# Designing a minibinder for a DUF2344 domain-containing protein

The target was a DUF2344 domain-containing protein from Oscillospiraceae.

Target sequence: MNKYRLKYRKTDDARFISHLDFVRTITRTFRRANLPVKYSQGFNPHMIMTVALPISVGVISDAEYMEIEFTEDVPCGEIVSRLNENIPLGLIITDARKVSETDTPLSKIAYAKYLVNVEHRGNCDIEKIMQNETLEVDKKTKKGITLTNIKPMISSVGLISDNDGNAEYEMVLSAGNVQNLKPETVISAFEKYSDGYKADFISITRTEMYFDGFKSVM

Starting binder sequence: MEVIVENYDPDDFEPPTVTVDGRPVDGIQYNAPEDDDDVPYLIVNFEDDGEEREVTVRLADVPR

Computed backbone of the complex, before any changes:
Amino acid sequence: MNKYRLKYRKTDDARFISHLDFVRTITRTFRRANLPVKYSQGFNPHMIMTVALPISVGVISDAEYMEIEFTEDVPCGEIVSRLNENIPLGLIITDARKVSETDTPLSKIAYAKYLVNVEHRGNCDIEKIMQNETLEVDKKTKKGITLTNIKPMISSVGLISDNDGNAEYEMVLSAGNVQNLKPETVISAFEKYSDGYKADFISITRTEMYFDGFKSVM
Amino acid sequence: MEVIVENYDPDDFEPPTVTVDGRPVDGIQYNAPEDDDDVPYLIVNFEDDGEEREVTVRLADVPR
């Protein structure tokens, strides 16, 4: 099996590319790079690929992951260089390695790390907020709004800096198919649990993802 | 066989809840066709009677 794990960035130049746009883009890039991608069988074959945890429109990232299967061995340095020679502005392949069936699958990602920049009014005291036994926040679903205790899904949250209402936070949150907490929902908790705190603008960078036990994906 | 997909939004991504006959699944692949006019789809992996199986779910066929 010739399966490879790729690490890539989604930079500000590609900030508004959706997951579906990314899949279409990377598919065309593999073809332009003339890489020997393996396809599924059937009438409508598709590249055998997996994206770890799709990223929303408007979020940038230093550490996204995907896997792709080839029909033959290709040196990892060649994969990276040929993809980067053909990939559109705003996406950058930063690493590649060969994986086996004994490697932890990408579906087992459990945490993500974020840098979150917020333009805000008022103040919040993160230490005081985190002293609450629960943090109950409304979460939108297609079936309505559900009040959810998000505190167990916050591994860490902290203030890096605040320059007159321009704050930067660092967050490590549950991420993946079992539990997933978006940084915006944590900011909603700041608003709910702090009198007068209001986030006027939120900018999110996903800086890393981890398996359970905070083990590296690569 | 009944496949249910809930809460999938590829623009404001949240991992969906996917079940096959009421049971959870082993994996989800979030794919798109190369043709912009075609419908996006999921590939769902699950175990049926000790065997690994795969089903393709067109997003036009599920609620959003």
């Amino acid at each position: 099996m010739n399966k490879y794990r790729l690490k890539y960035r989604k930079t500000d130049d590609a900030r508004f590319i959706s997951h579906l746009d990314f899949v279409r883009t990377i598919t065309r890039t593999f073809r332009r790079a003339n890489l020997p991608v393996k396809y599924s069988q059937g009438f409508n074959p598709h590249m055998i690929m997996t994206v770890a945890l799709p990223i929303s429109v408007g979020v940038i990232s230093d550490a996204e992951y995907m896997e792709i299967e080839f029909t033959e061995d290709v040196p990892c340095g060649e994969i990276v260089s040929r993809l980067n020679e053909n990939i559109p502005l705003g996406l950058i392949i930063t690493d590649a390695r060969k994986v086996s069936e004994t490697d932890t699958p990408l579906s087992k990602i459990a945490y993500a790390k974020y840098l979150v920049n917020v333009e805000h009014r008022g103040n919040c005291d993160i230490e005081k907020i985190m002293q609450n036994e629960t943090l109950e926040v409304d979460k939108k679903t297609k079936k309505g709004i559900t009040l959810t205790n998000i505190k167990p899904m916050i591994s860490s949250v902290g203030l890096i800096s605040d320059n007159d209402g321009n704050a930067e936070y660092e967050m490590v949150l549950s991420a993946g198919n079992v539990q997933n907490l978006k940084p915006e929902t944590v900011i909603s908790a700041f608003e709910k649990y702090s009198d007068g705190y209001k986030a006027d603008f939120i900018s999110i960078t996903r800086t890393e993802m981890y398996f359970d036990g905070f083990k590296s994906v690569m | 066989m009944e496949v249910i997909v809930e809460n999938y939004d590829p623009d404001d991504f949240e991992p969906p809840t996917v079940t096959v006959d009421g049971r959870p699944v082993d994996g989800i692949q979030y794919n798109a066709p190369e043709d912009d006019d075609d419908v996006p789809y999921l590939i769902v992996n699950f175990e049926d009677d000790g065997e690994e199986r795969e089903v393709t779910v067109r997003l036009a066929d599920v609620p959003r």

All structures and outcomes here came from a prediction model rather than from measurement, and real binding may differ.

## Round 1: A32I

Replacing the binder's A32 with isoleucine ranked worse than the starting design, which remained the running best. The alanine, on the third strand, had nestled against the target's helical residues L20, V23 and R24. With isoleucine, the binder could not be placed reliably. A larger, branched side chain may not have fitted in this arrangement of the complex.

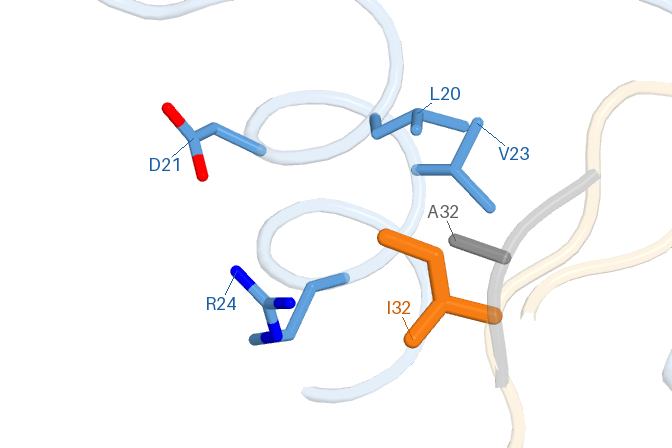
Binder replacement A32I near target L20, V23 and R24, with the old side chain gray, the new one orange and target residues blue. These views use one predicted model apiece and draw its polar contacts as dashes; some don't hold up in repeat predictions, and the text doesn't count them.

## Round 2: E34D

E34D, on the same binder strand, left the ranking essentially unchanged and was not kept. Glutamate had formed a salt bridge with target R31, leaned on T27 and R31, and hydrogen-bonded through its backbone to R28. The shorter aspartate retained only the salt bridge, and binder D36 lost its own to target R28. Keeping the negative charge may have been enough.

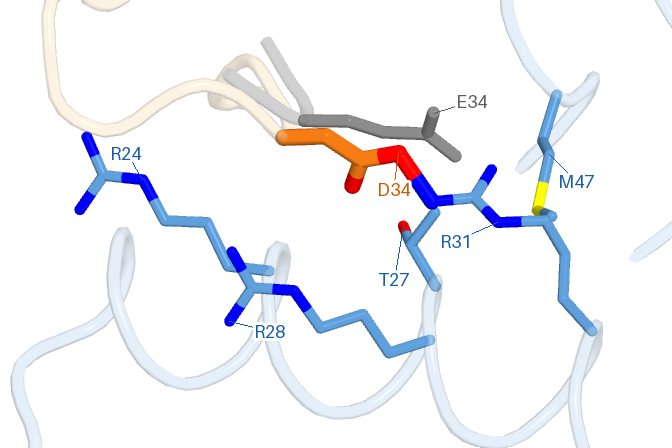
E34D with target R24, T27, R28 and R31.

## Round 3: I43L

On the binder's fourth strand, I43L was predicted to be harmless but no improvement, so it was set aside. Isoleucine had rested against target H46, whereas leucine found no lasting partner. Elsewhere the binder gained contact with target N177 and V178 and lost some with R24, changes that perhaps offset one another.

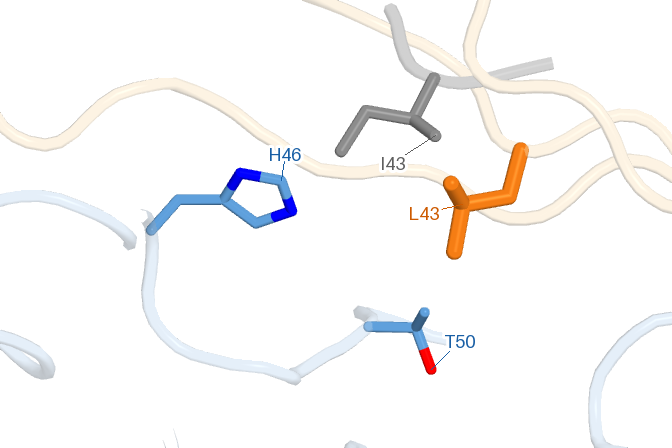
I43L with target H46 and T50.

## Round 4: I28F

I28F, on the binder's third strand, was predicted to strengthen binding and became the running best. Isoleucine had made no consistent contact, but phenylalanine lay against N177 in a target loop and hydrogen-bonded to it through the backbone. The binder also repositioned: its Y8 met target P54, and its P10 left L20 for H19 and P54. A flat ring can lie along an asparagine amide, which may have favored this arrangement.

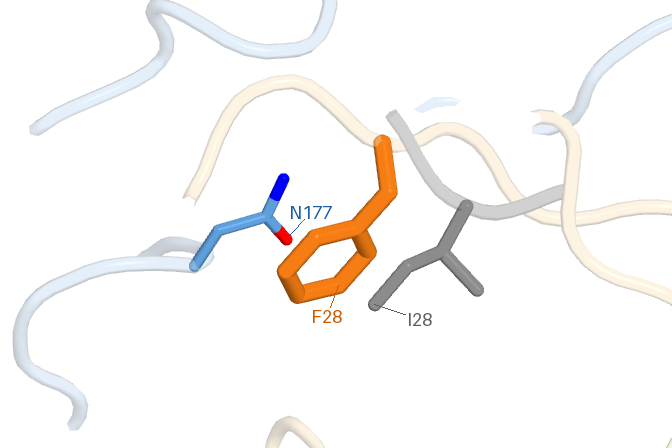
I28F with target N177.

## Round 5: F13I

Predicted affinity was much lower with F13I, which was discarded. From a binder loop, phenylalanine had reached target L53, P54 and N180, while its backbone hydrogen-bonded to S56. Isoleucine left the model unsure where the binder belonged. Hydrophobicity alone seemed insufficient here, perhaps because the site needed a broad aromatic face.

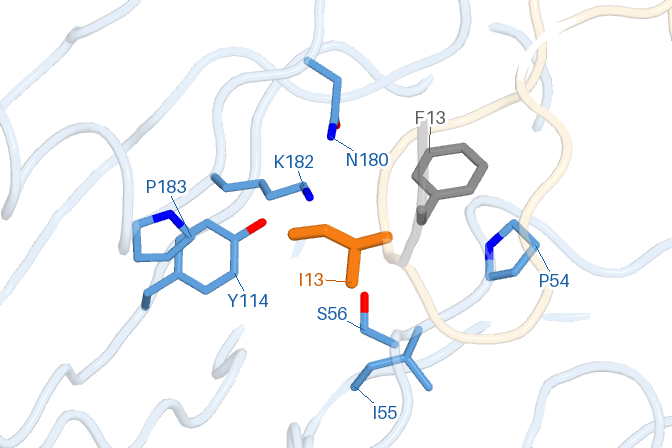
F13I with target P54, S56, N180 and K182.

## Round 6: F13L, T17P and P33T

Together, the binder replacements F13L, T17P and P33T ranked far worse, and none was kept. They removed the ring beside target L53 and P54, a second-strand threonine touching target K142, and a third-strand proline grazing target V23. No dependable complex emerged. Losing the ring again was a plausible cause, but proline can also disrupt a strand, and the effects could not be separated.

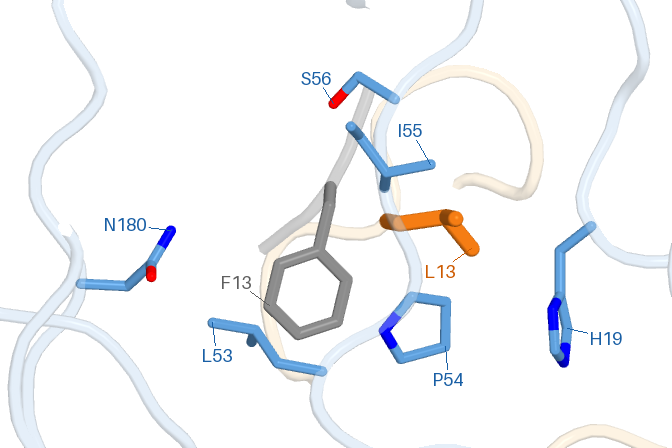
F13L with target L53, P54, S56 and N180.

## Round 7: F28P

The binder with F28P ranked lower than the running best, so phenylalanine stayed. Proline only brushed target N177, and the backbone hydrogen bond disappeared. Binder P10 also slid from target H19 and P54 back to L20. Proline has neither an aromatic ring nor a backbone NH, and either absence could have undone the gain of round 4.

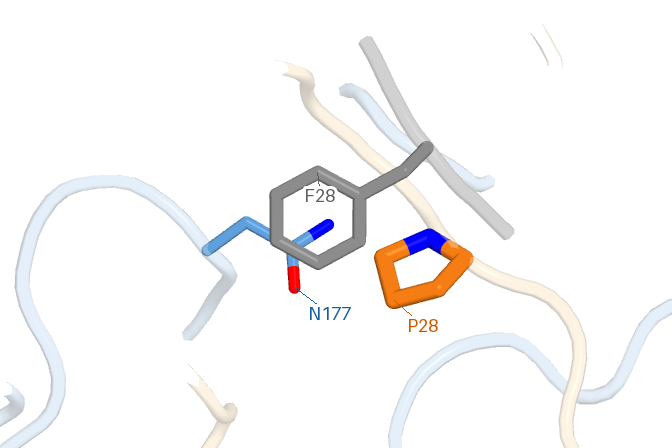
F28P with target N177.

## Round 8: F13W, P33Y and P40L

The combination of F13W, P33Y and P40L was predicted to be helpful, and all three entered the running best. Binder W13 preserved the contacts with target L53, P54 and S56 and added a backbone hydrogen bond to K182. Where proline had grazed target V23, Y33 lay against N44 and H46. On the fourth strand, L40 lightly reached target L20 and R24, whereas P40 had lacked a stable partner.

The binder settled differently, with its P10 leaving target P54 and forming a backbone hydrogen bond with H19. Larger side chains may have filled the interface better, though no single replacement could be credited.

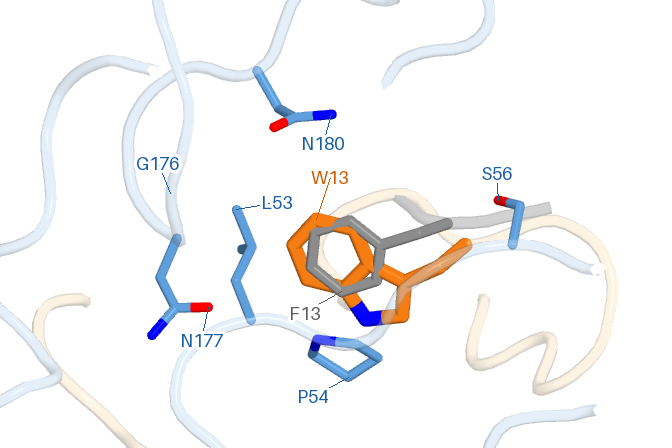
F13W with target L53, P54, S56 and N180.

## Round 9: W13F, Y33V and L40V

Shrinking the same binder positions with W13F, Y33V and L40V was predicted to weaken binding, and the larger residues were retained. F13 kept tryptophan's partners, and V40 rested against target L20. V33 touched target V23 instead of N44 and H46, while binder E54 lost a hydrogen bond to H46. The retreat from H46 offered one explanation, although this round did not isolate it.

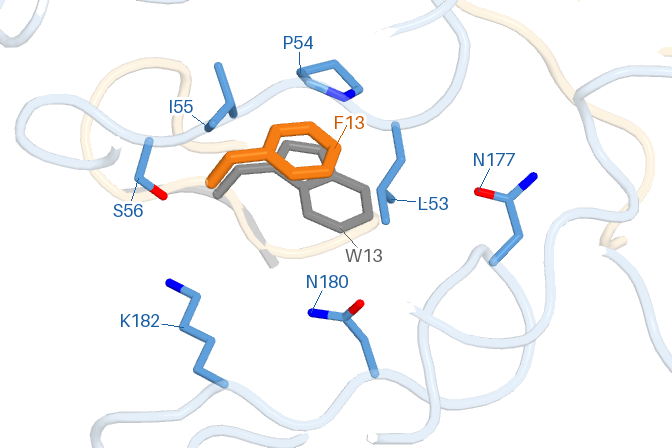
W13F with target L53, P54, S56 and K182.

## Round 10: A32I

A32I, now made on the binder carrying F28, W13, Y33 and L40, ranked better and became the running best. Alanine had only skimmed target L20 and V23, and isoleucine added a light touch on H19. Clearer changes came in the binder's loop, where P10 returned to target H19 and P54 and D11 met S18.

The same replacement had ranked worse in round 1, when position 32 sat more snugly against the target. The intervening repositioning had probably made room for it, showing how a replacement's value can depend on the rest of the design.

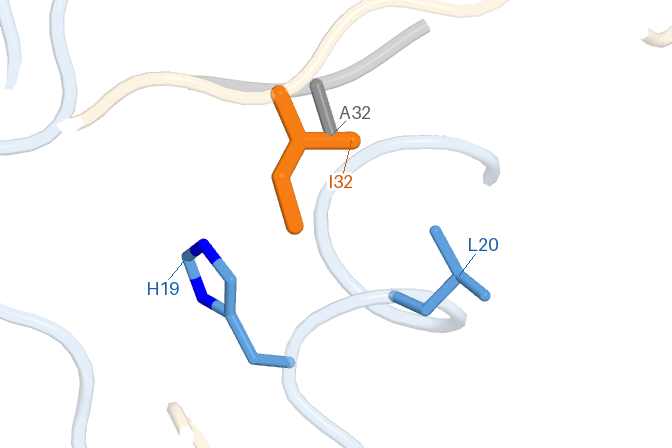
A32I with target H19 and L20.

## Round 11: D11E

D11E, in the binder's loop, was predicted to be very harmful and was dropped. Aspartate had fitted against target S18 and V57, hydrogen-bonding to the backbone of H19 and, through its own backbone, to S56. Glutamate made only glancing contacts, and neighboring P10 lost target H19 and P54. Since the charge was unchanged, the extra methylene probably spoiled a close geometric fit.

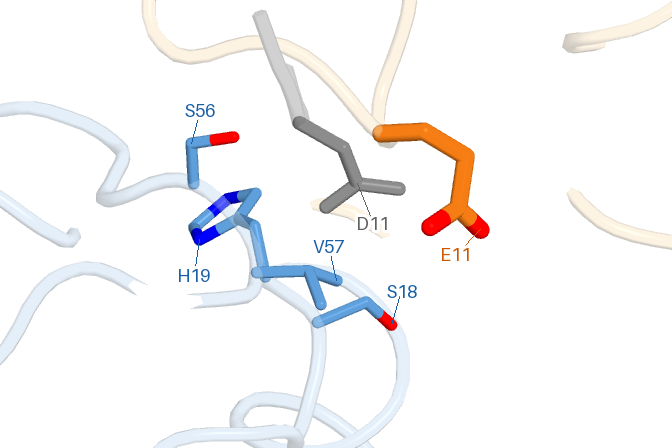
D11E with target S18, H19, S56 and V57.

## Round 12: P15T

Further along that binder loop, P15T ranked much lower, so proline stayed. It had lain against target N177 and V178. Threonine kept N177 and gained a backbone hydrogen bond to target K142, but lost V178, while binder P10 and D11 gave up contacts. Proline's rigidity may have held the whole loop in a suitable shape.

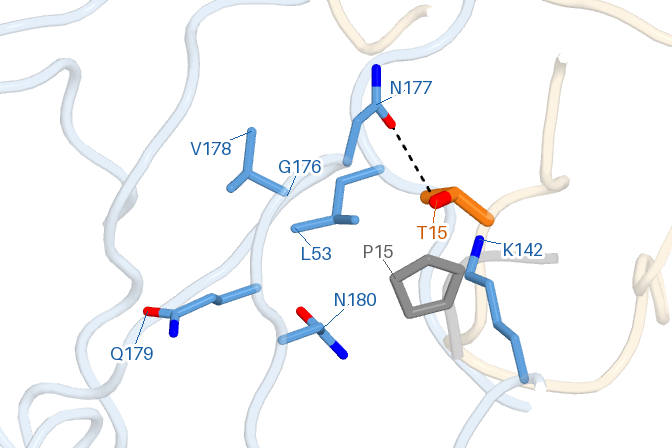
P15T with target K142, N177 and V178.

## Round 13: Y41T

Y41T, on the binder's fourth strand, gave a far lower predicted affinity and was not adopted. Tyrosine had merely brushed target N44, and threonine had no regular partner. So small a local loss did not explain the result. Binder P10 and D11 again lost contacts, so tyrosine may have supported the binder's shape or orientation.

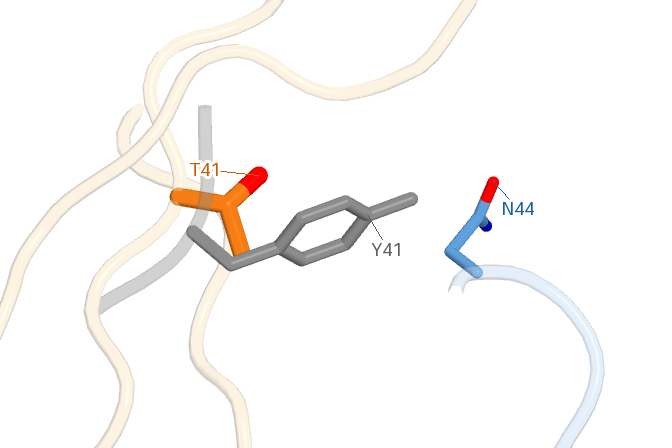
Y41T with target N44.

## Round 14: E34Y

With E34Y the binder ranked far worse, leaving the running best unchanged. By this stage, E34 formed its salt bridge with target R24. Tyrosine lay against that arginine and hydrogen-bonded to the backbone of target L20, but could not supply a negative charge. Binder D38 paired with R24 instead, apparently without compensating, and P10 slipped from target H19 and P54.

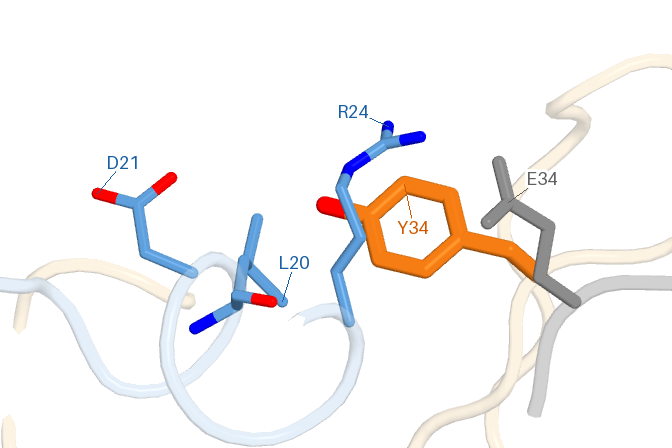
E34Y with target L20 and R24.

## Round 15: Q29R

Q29R, on the binder's third strand, made little difference to predicted affinity and was not carried forward. Both side chains rested against T50 on a target strand, although binder N31 lost its hydrogen bond to the backbone of target V51. The methylene groups common to glutamine and arginine may have mattered more than their tips.

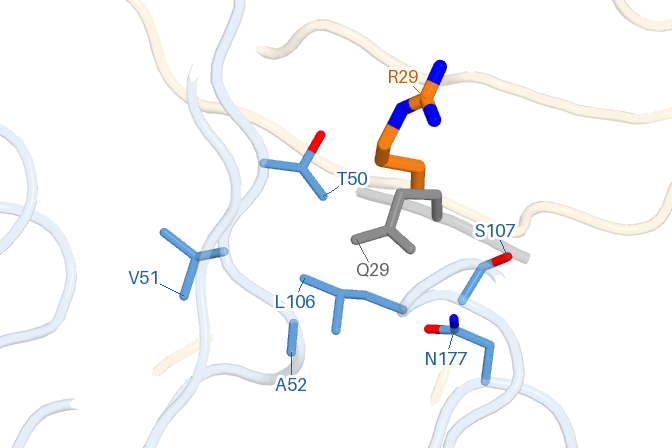
Q29R with target T50 and V51.

## Round 16: E34R

The charge reversal E34R was predicted to weaken binding greatly and was discarded. In place of a salt bridge, it put a positive binder side chain near target R24. The binder moved, and its P10 lost target H19 and P54. Repulsion was a likely contributor, although the result with neutral tyrosine suggested that losing the acid was costly in itself.

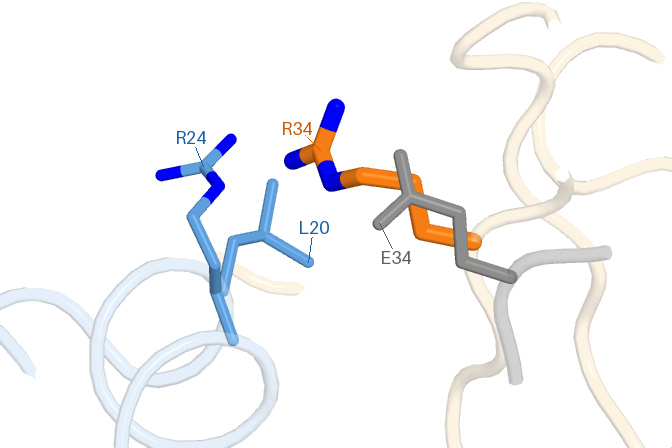
E34R with target L20 and R24.

## Round 17: E14K, Y30F and E34D

A binder combining E14K, Y30F and E34D ranked far lower, and none of these replacements survived. In the loop, E14 had formed salt bridges with target K139 and K182. On the third strand, Y30 had touched target N177 and E34 had paired with R24. The variant had no trustworthy placement. Setting lysine against lysines was the likeliest cause, but the lost hydroxyl could have contributed, and E34D had been tolerated only in a different arrangement.

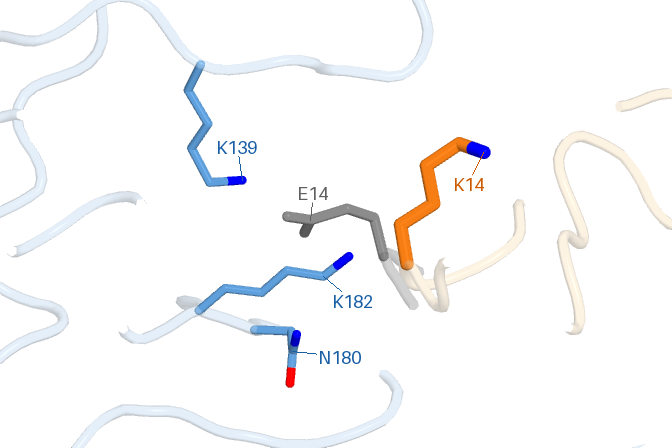
E14K with target K139, N180 and K182.

## Round 18: P10L

In the binder's loop, P10L ranked much worse and was rejected. Proline had sat against target H19 and P54, whereas leucine went to L20. Next door, binder D11 lost its contact with target S18 and its hydrogen bonds to H19 and S56. The proline ring probably helped position that aspartate.

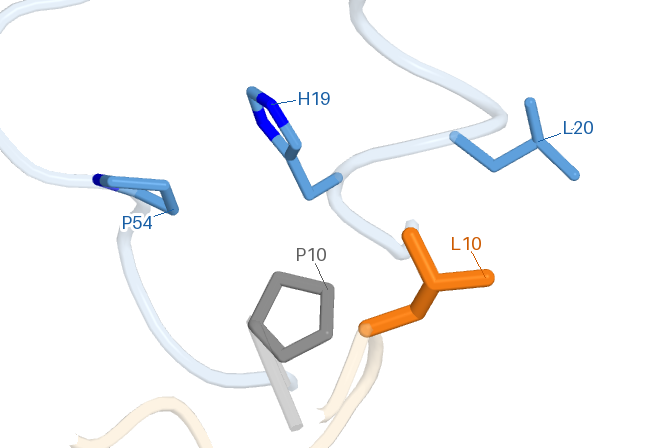
P10L with target H19, L20 and P54.

## The final design

The overall best was the design from round 10, carrying F13W, I28F, A32I, P33Y and P40L. It ranked far better than the start, and its interface was predicted with confidence.

Final binder sequence: MEVIVENYDPDDWEPPTVTVDGRPVDGFQYNIYEDDDDVLYLIVNFEDDGEEREVTVRLADVPR

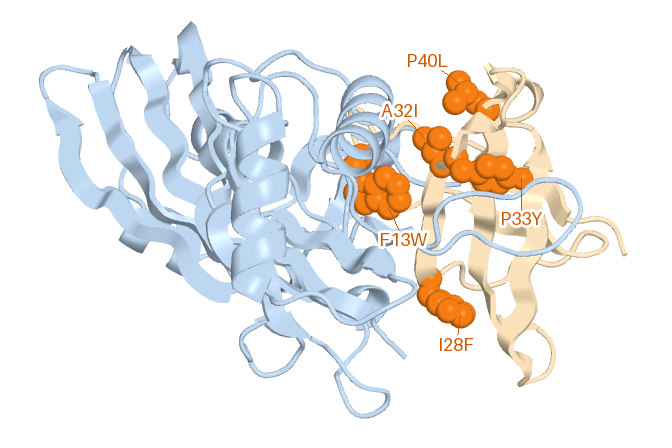
The final complex, with the target pale blue, the binder pale orange and side chains that differ from the start as orange spheres.

## What this target wants from a binder

The predictions favored a precisely shaped, acidic binder loop at positions 10 to 15. It needed proline at 10 against target H19 and P54, a short aspartate at 11 beside S18 and S56, and proline at 15 against N177 and V178. An aromatic residue at 13 covered target L53 and P54, while binder D12 and E14 complemented target K182, with E14 also reaching K139.

On the binder's strands, the predictions favored phenylalanine at 28 beside target N177, an acid at 34 facing R24, and tyrosine at 41 despite its slight direct contact. Y33 against target H46 and L40 against L20 were supported only as a group with W13. Isoleucine at 32 helped only in the later arrangement, while positions 29 and 43 each tolerated a substitute.

The changes to avoid, according to the predictions, were lengthening D11, replacing either of those loop prolines, removing the aromatic rings at 13, 28 or 41, and giving up the negative charge at 34. A positive charge at 14, facing the target's lysines, was probably also unfavorable.